A methionine on a helix of adenylate kinase sits in the middle of the site we are looking at, with greasy side chains and charged ones around it. This enzyme, which transfers phosphate between adenine nucleotides, is our target, and our binder is a 65-residue helical miniprotein. All structures and outcomes here are model predictions, so experiments might show different effects on binding.

Here is the target: MRLVLLGPPGSGKGTQAAQMKETLQIPHISTGDLLRSEVVAGTPLGLQAKQVMAQGDLVSDAILIGMLESRLSHTDVVKGFILDGYPRNLSQAAALDGLLAKLGHPLNAVVQLEVPTDVLVERIAGRAQAEGREDDTPDAVRKRLQVYNDSTAPVIGFYQQRGILLRVDGVGRLDEVSQRIVVALGC

And here is the starting design: SKSRDKFFEILFEFLREKVEGGKEVYKEAEKKKKEGEEAYKKYRKESMKYFEKYFDEFVDVYMDR

That methionine is the target's Met53. The binder approaches it with helices 1, 3 and 4. We compare each variant with the reference, meaning the best design so far.

## Variant 1: Asp60→Asn

We begin in binder helix 4 with Asp60→Asn, which is inferior by the score. The aspartate forms a salt bridge with the target's Arg36 while sitting near the like charge of its Asp33. Neutral asparagine removes both interactions and only grazes target Gly32 and Asp33. Farther away, binder Arg4 loses its hydrogen bond to the backbone of target Gln55. The salt bridge seems to be worth more than the repulsion costs.

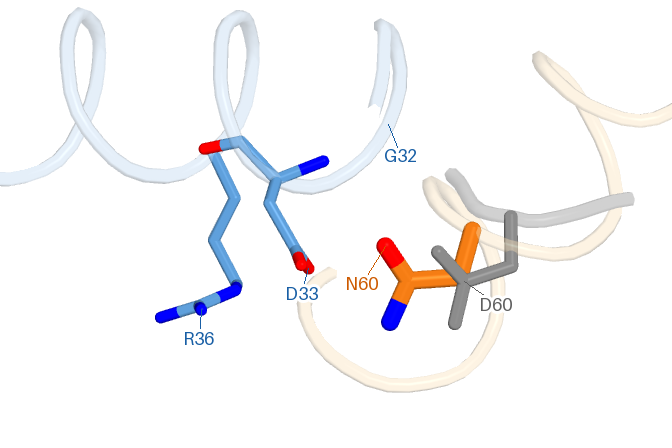
Asp60→Asn, with the old side chain in gray, the new one in orange, and target Gly32, Asp33 and Arg36 in blue. Each close-up shows one of several predicted models, with close polar atoms joined by dashes; a bond that most other predictions lack is treated as absent in the text.

## Variant 2: Arg65→Leu

Arg65→Leu, at the binder's C-terminus, also gives an inferior score. Either residue hydrogen-bonds to target Arg88 through its backbone, so the local contact explains little. Elsewhere, binder Lys6 leaves target Leu58, and binder Lys18 comes near the like charge of target Arg133, shifts that may contribute.

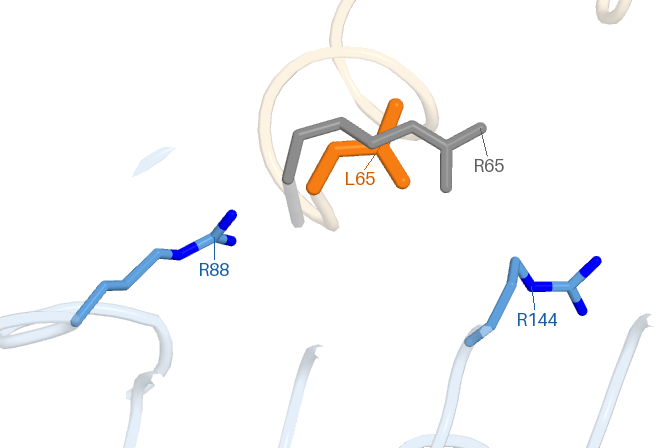
Arg65→Leu, shown with target Arg88 and Arg144.

## Variant 3: Phe55→Leu and Asp60→Ile

Together, Phe55→Leu and Asp60→Ile in helix 4 are inferior to the reference. The phenylalanine lies across the target's Val39, Lys50 and Met53, whereas the smaller leucine misses Met53. Isoleucine rests against target Arg36 but cannot form a salt bridge. Binder Phe58 also loses Met53, and backbone hydrogen bonds to target Arg36 and Arg88 disappear, though binder Met63 gains one to Arg88. We cannot divide the blame between the substitutions.

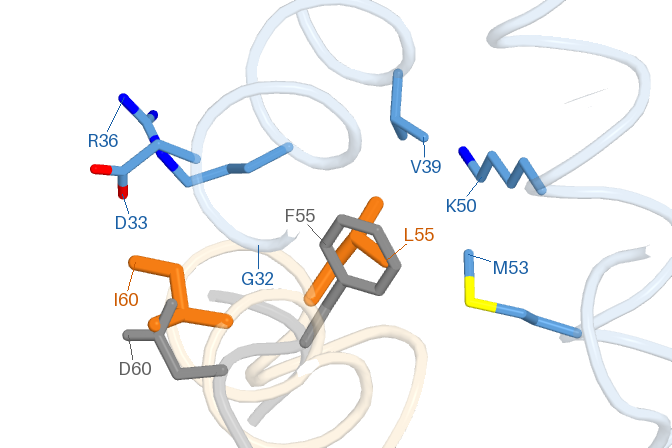
Phe55→Leu and Asp60→Ile, with target residues including Arg36, Val39, Lys50 and Met53.

## Variant 4: Val59→Leu

With Val59→Leu in binder helix 4, the score is essentially level. Both side chains touch the target's Leu35 and Arg36, but the longer leucine trades Gly32 for Met53, while binder Phe58 loses its own contact there. This looks like an even exchange, and we keep valine.

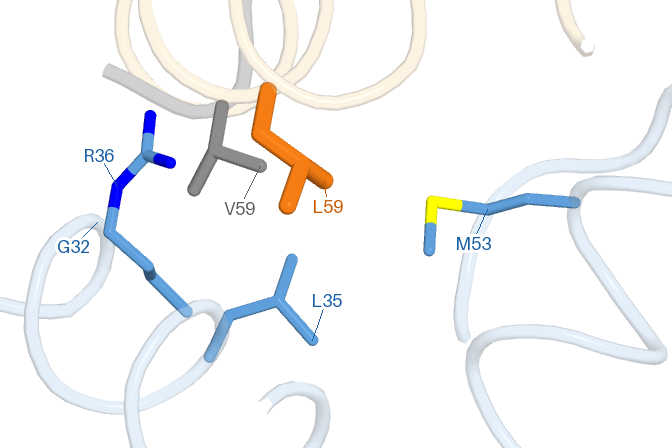
Val59→Leu among target Gly32, Leu35, Arg36 and Met53.

## Variant 5: Arg4→Met and Tyr62→Gln

Combining Arg4→Met in helix 1 with Tyr62→Gln in helix 4 gives a far inferior score. In the reference, the arginine hydrogen-bonds to the backbone of target Gln55. The tyrosine nestles against the target's Met53, Leu58 and Val59 and hydrogen-bonds to that valine's backbone. The variant cannot be placed reliably on the target, so we have no new contacts to read. Losing the arginine's polar tip, the aromatic ring or both could be responsible.

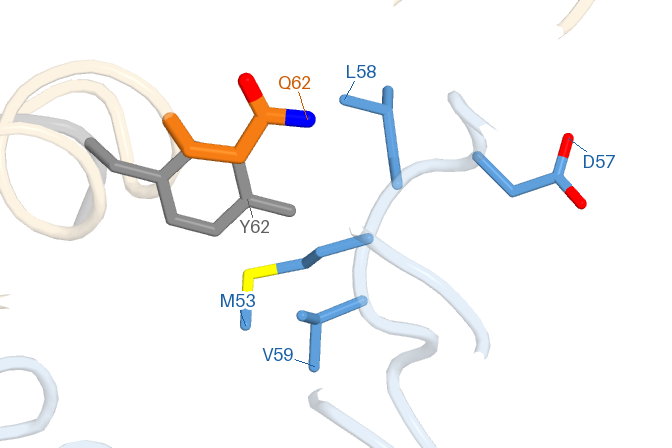
Tyr62→Gln beside target Met53, Asp57, Leu58 and Val59.

## Variant 6: Leu11→Phe

Leu11→Phe, in helix 1, is superior by the score and becomes the reference. Neither residue touches the target consistently, and binder Met63 actually loses contact with target Leu64, so the interface does not explain the gain. The larger ring might improve the binder's internal packing, but that is conjecture.

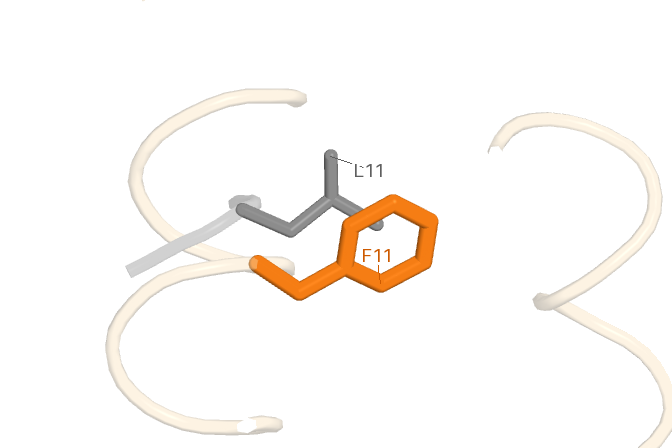
Leu11→Phe, with no target residue close enough to be drawn.

## Variant 7: Phe7→Ile

One turn back along helix 1, Phe7→Ile is far inferior. The ring covers the target's Met53 and the adjoining loop of Gly56, Asp57 and Leu58. With isoleucine, no dependable arrangement of the complex emerges. Since isoleucine is hydrophobic too, we can infer that this surface needs the breadth and flatness of a ring.

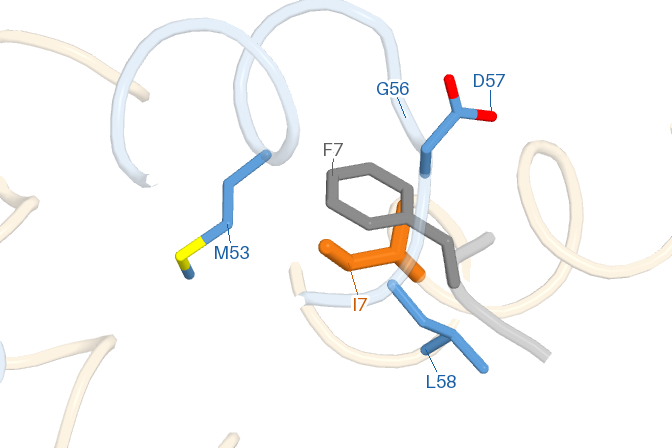
Phe7→Ile next to target Met53, Gly56, Asp57 and Leu58.

## Variant 8: Arg4→Lys

The score for Arg4→Lys is superior, and lysine joins Phe11 in the reference. By now the arginine, near the start of helix 1, lies against target Asp57 and forms a salt bridge with it, besides bonding to the backbone of target Gln55. Lysine does all the same things. A positive charge suits this acidic spot, but the contacts do not tell us why lysine is preferred.

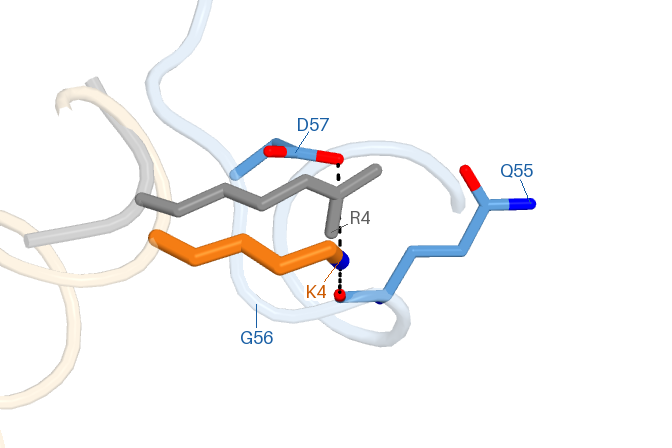
Arg4→Lys facing target Gln55, Gly56 and Asp57.

## Variant 9: Phe55→Glu

Back in helix 4, Phe55→Glu proves inferior. Glutamate makes a salt bridge with target Lys50 but gives up the ring's contacts with Val39 and Met53. Meanwhile binder Glu52 loses its own bridge to Lys50, and binder Asp56 lets go of target Arg36. The new ion pair thus appears to replace an existing one at the expense of hydrophobic contact.

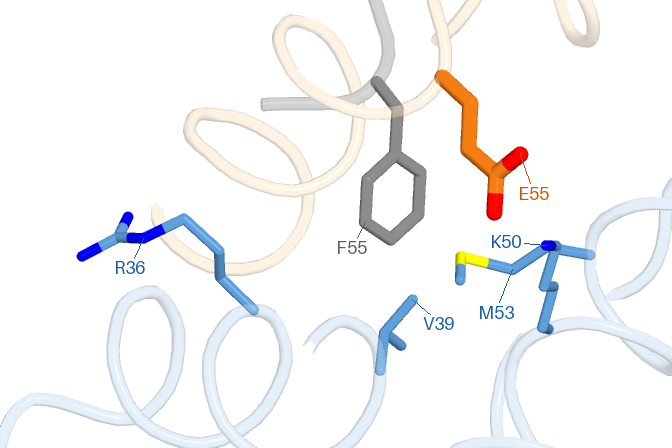
Phe55→Glu with target Arg36, Val39, Lys50 and Met53.

## Variant 10: Asp56→Asn

Next door, Asp56→Asn leaves the score about unchanged. Both residues lean on target Arg36 and hydrogen-bond to it through their backbone, which needs no side-chain charge. That probably explains why the same substitution is costly at binder position 60, where it removes a salt bridge. Aspartate stays.

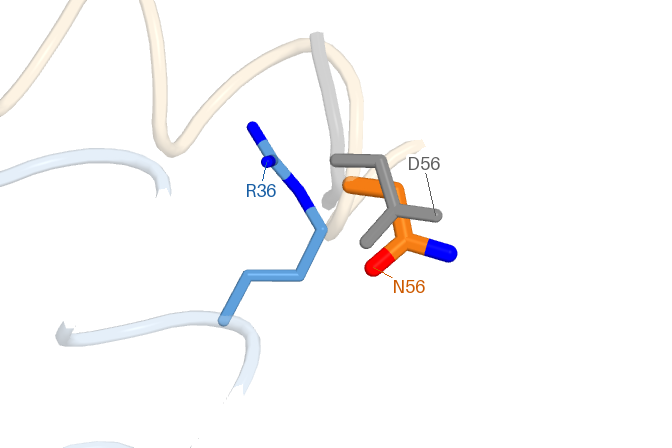
Asp56→Asn alongside target Arg36.

## Variant 11: Lys6→Val

Lys6→Val, in helix 1, scores on a par with the reference and is not adopted. Lysine's hydrocarbon stem and valine's short branches both meet target Leu58, suggesting that a little nonpolar surface is enough here.

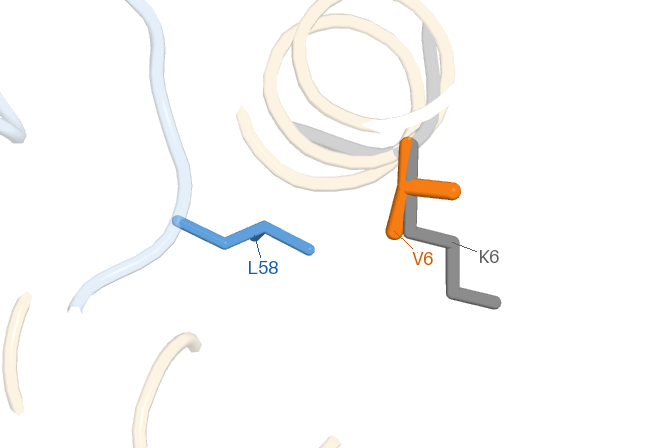
Lys6→Val near target Leu58.

## Variant 12: Phe55→Tyr

Phe55→Tyr adds just a hydroxyl, and the result is inferior by the score. Tyrosine keeps the target's Lys50 and Met53 but loses Val39, and binder Phe58 comes away from Met53. A polar tip may fit this greasy patch poorly. Of the residues tried here, only phenylalanine reaches both Val39 and Met53.

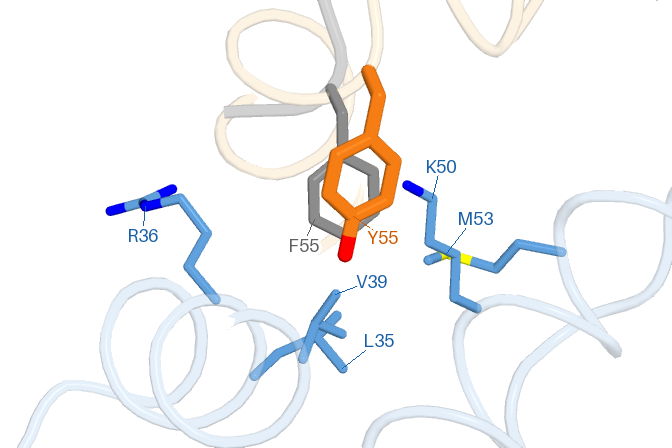
Phe55→Tyr amid target Leu35, Arg36, Val39, Lys50 and Met53.

## Variant 13: Phe7→Arg and Asp60→Glu

The pair Phe7→Arg and Asp60→Glu is far inferior to the reference. Previously the ring lay over the target's Met53, Gly56 and Asp57, and the aspartate bridged to its Arg36. Now the binder's placement is too uncertain to assign contacts. The result with isoleucine makes loss of the ring a likely cause, though we cannot clear the longer glutamate.

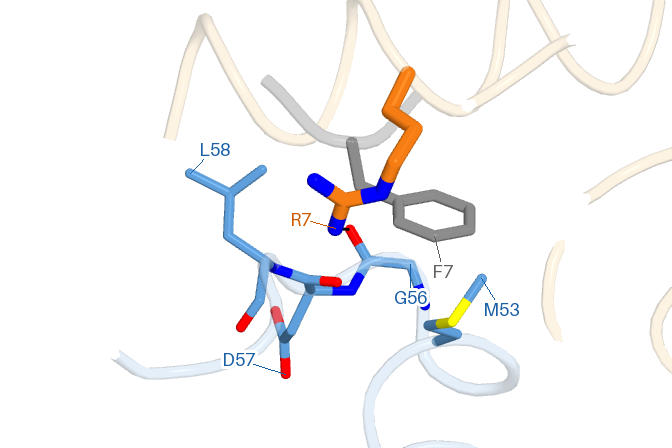
Phe7→Arg by target Met53, Gly56, Asp57 and Leu58.

## Variant 14: Lys6→Val and Met63→Phe

Lys6→Val with Met63→Phe is superior by the score, and both substitutions carry forward. Valine again touches target Leu58, and since it was neutral alone, the gain probably comes from phenylalanine. Near the end of helix 4, the ring meets the same target residues that methionine does in the reference: Thr31, Gly32, Leu35 and Leu64. Its rigid bulk may fill that space more snugly.

Its backbone also gains a hydrogen bond to target Arg88, although methionine made that bond in some inferior variants. Nearby, binder Phe55 reaches target Leu35, while binder Val59 loses target Arg36.

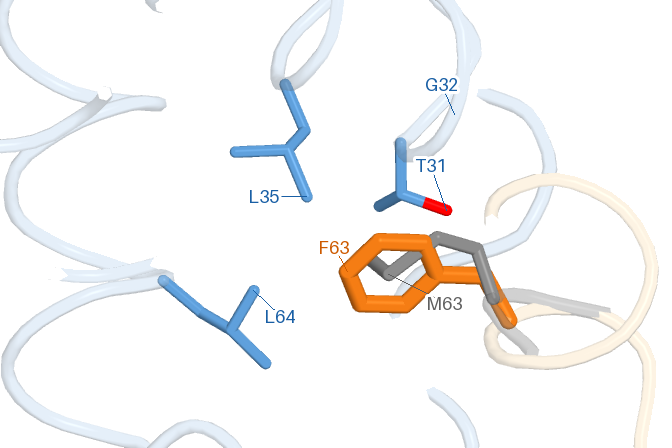
Met63→Phe with target Thr31, Gly32, Leu35 and Leu64.

## Variant 15: Glu17→Arg

Reversing a charge in helix 1 with Glu17→Arg makes no real difference to the score. Glutamate sits near the like charges of target Asp135 and Asp136. Arginine forms salt bridges with both, but approaches the target's positive Arg144. Attraction and repulsion may cancel, and glutamate remains.

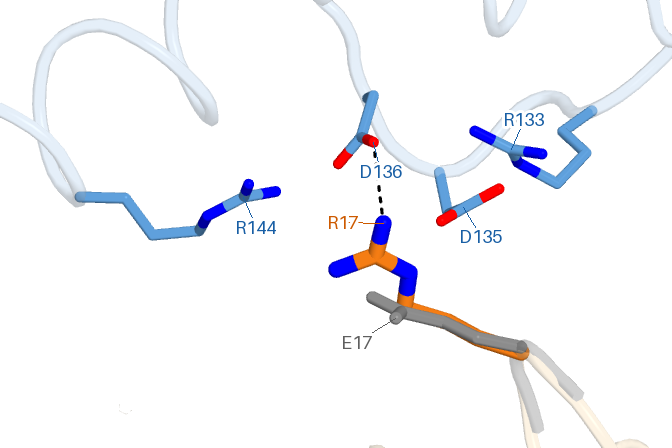
Glu17→Arg among target Arg133, Asp135, Asp136 and Arg144.

## What the target wants

The best design overall is variant 14, carrying Arg4→Lys, Lys6→Val, Leu11→Phe and Met63→Phe. It is far superior to the start by the score, and its interface is predicted with confidence.

Its sequence is: SKSKDVFFEIFFEFLREKVEGGKEVYKEAEKKKKEGEEAYKKYRKESMKYFEKYFDEFVDVYFDR

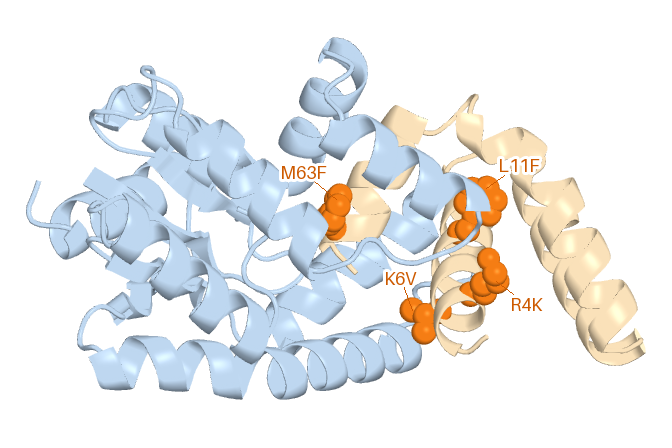
The final complex, with the target in pale blue, the binder in pale orange and the side chains that differ from the start as orange spheres.

The predictions favor aromatic rings around the target's Met53 and Leu35. On the binder, that means phenylalanine at position 7 over Met53 and the adjoining loop, at 55 spanning Val39 and Met53, and probably at 63 against Leu35 and Leu64. Tyr62 is worth keeping, though it was never changed alone. Phe51 and Phe58 also touch Met53 but remain untested, and Phe11 helps without steady target contact.

Around these rings, the predictions favor binder Lys4 opposite target Asp57 and binder Asp60 opposite target Arg36. Binder positions 6, 17, 56 and 59 tolerate the alternatives tried. What they argue against is removing the ring at 7, adding polarity at 55, neutralizing 60 or putting leucine at 65. Above all, we should not expect a new salt bridge to improve predicted binding when it displaces a well-fitted ring.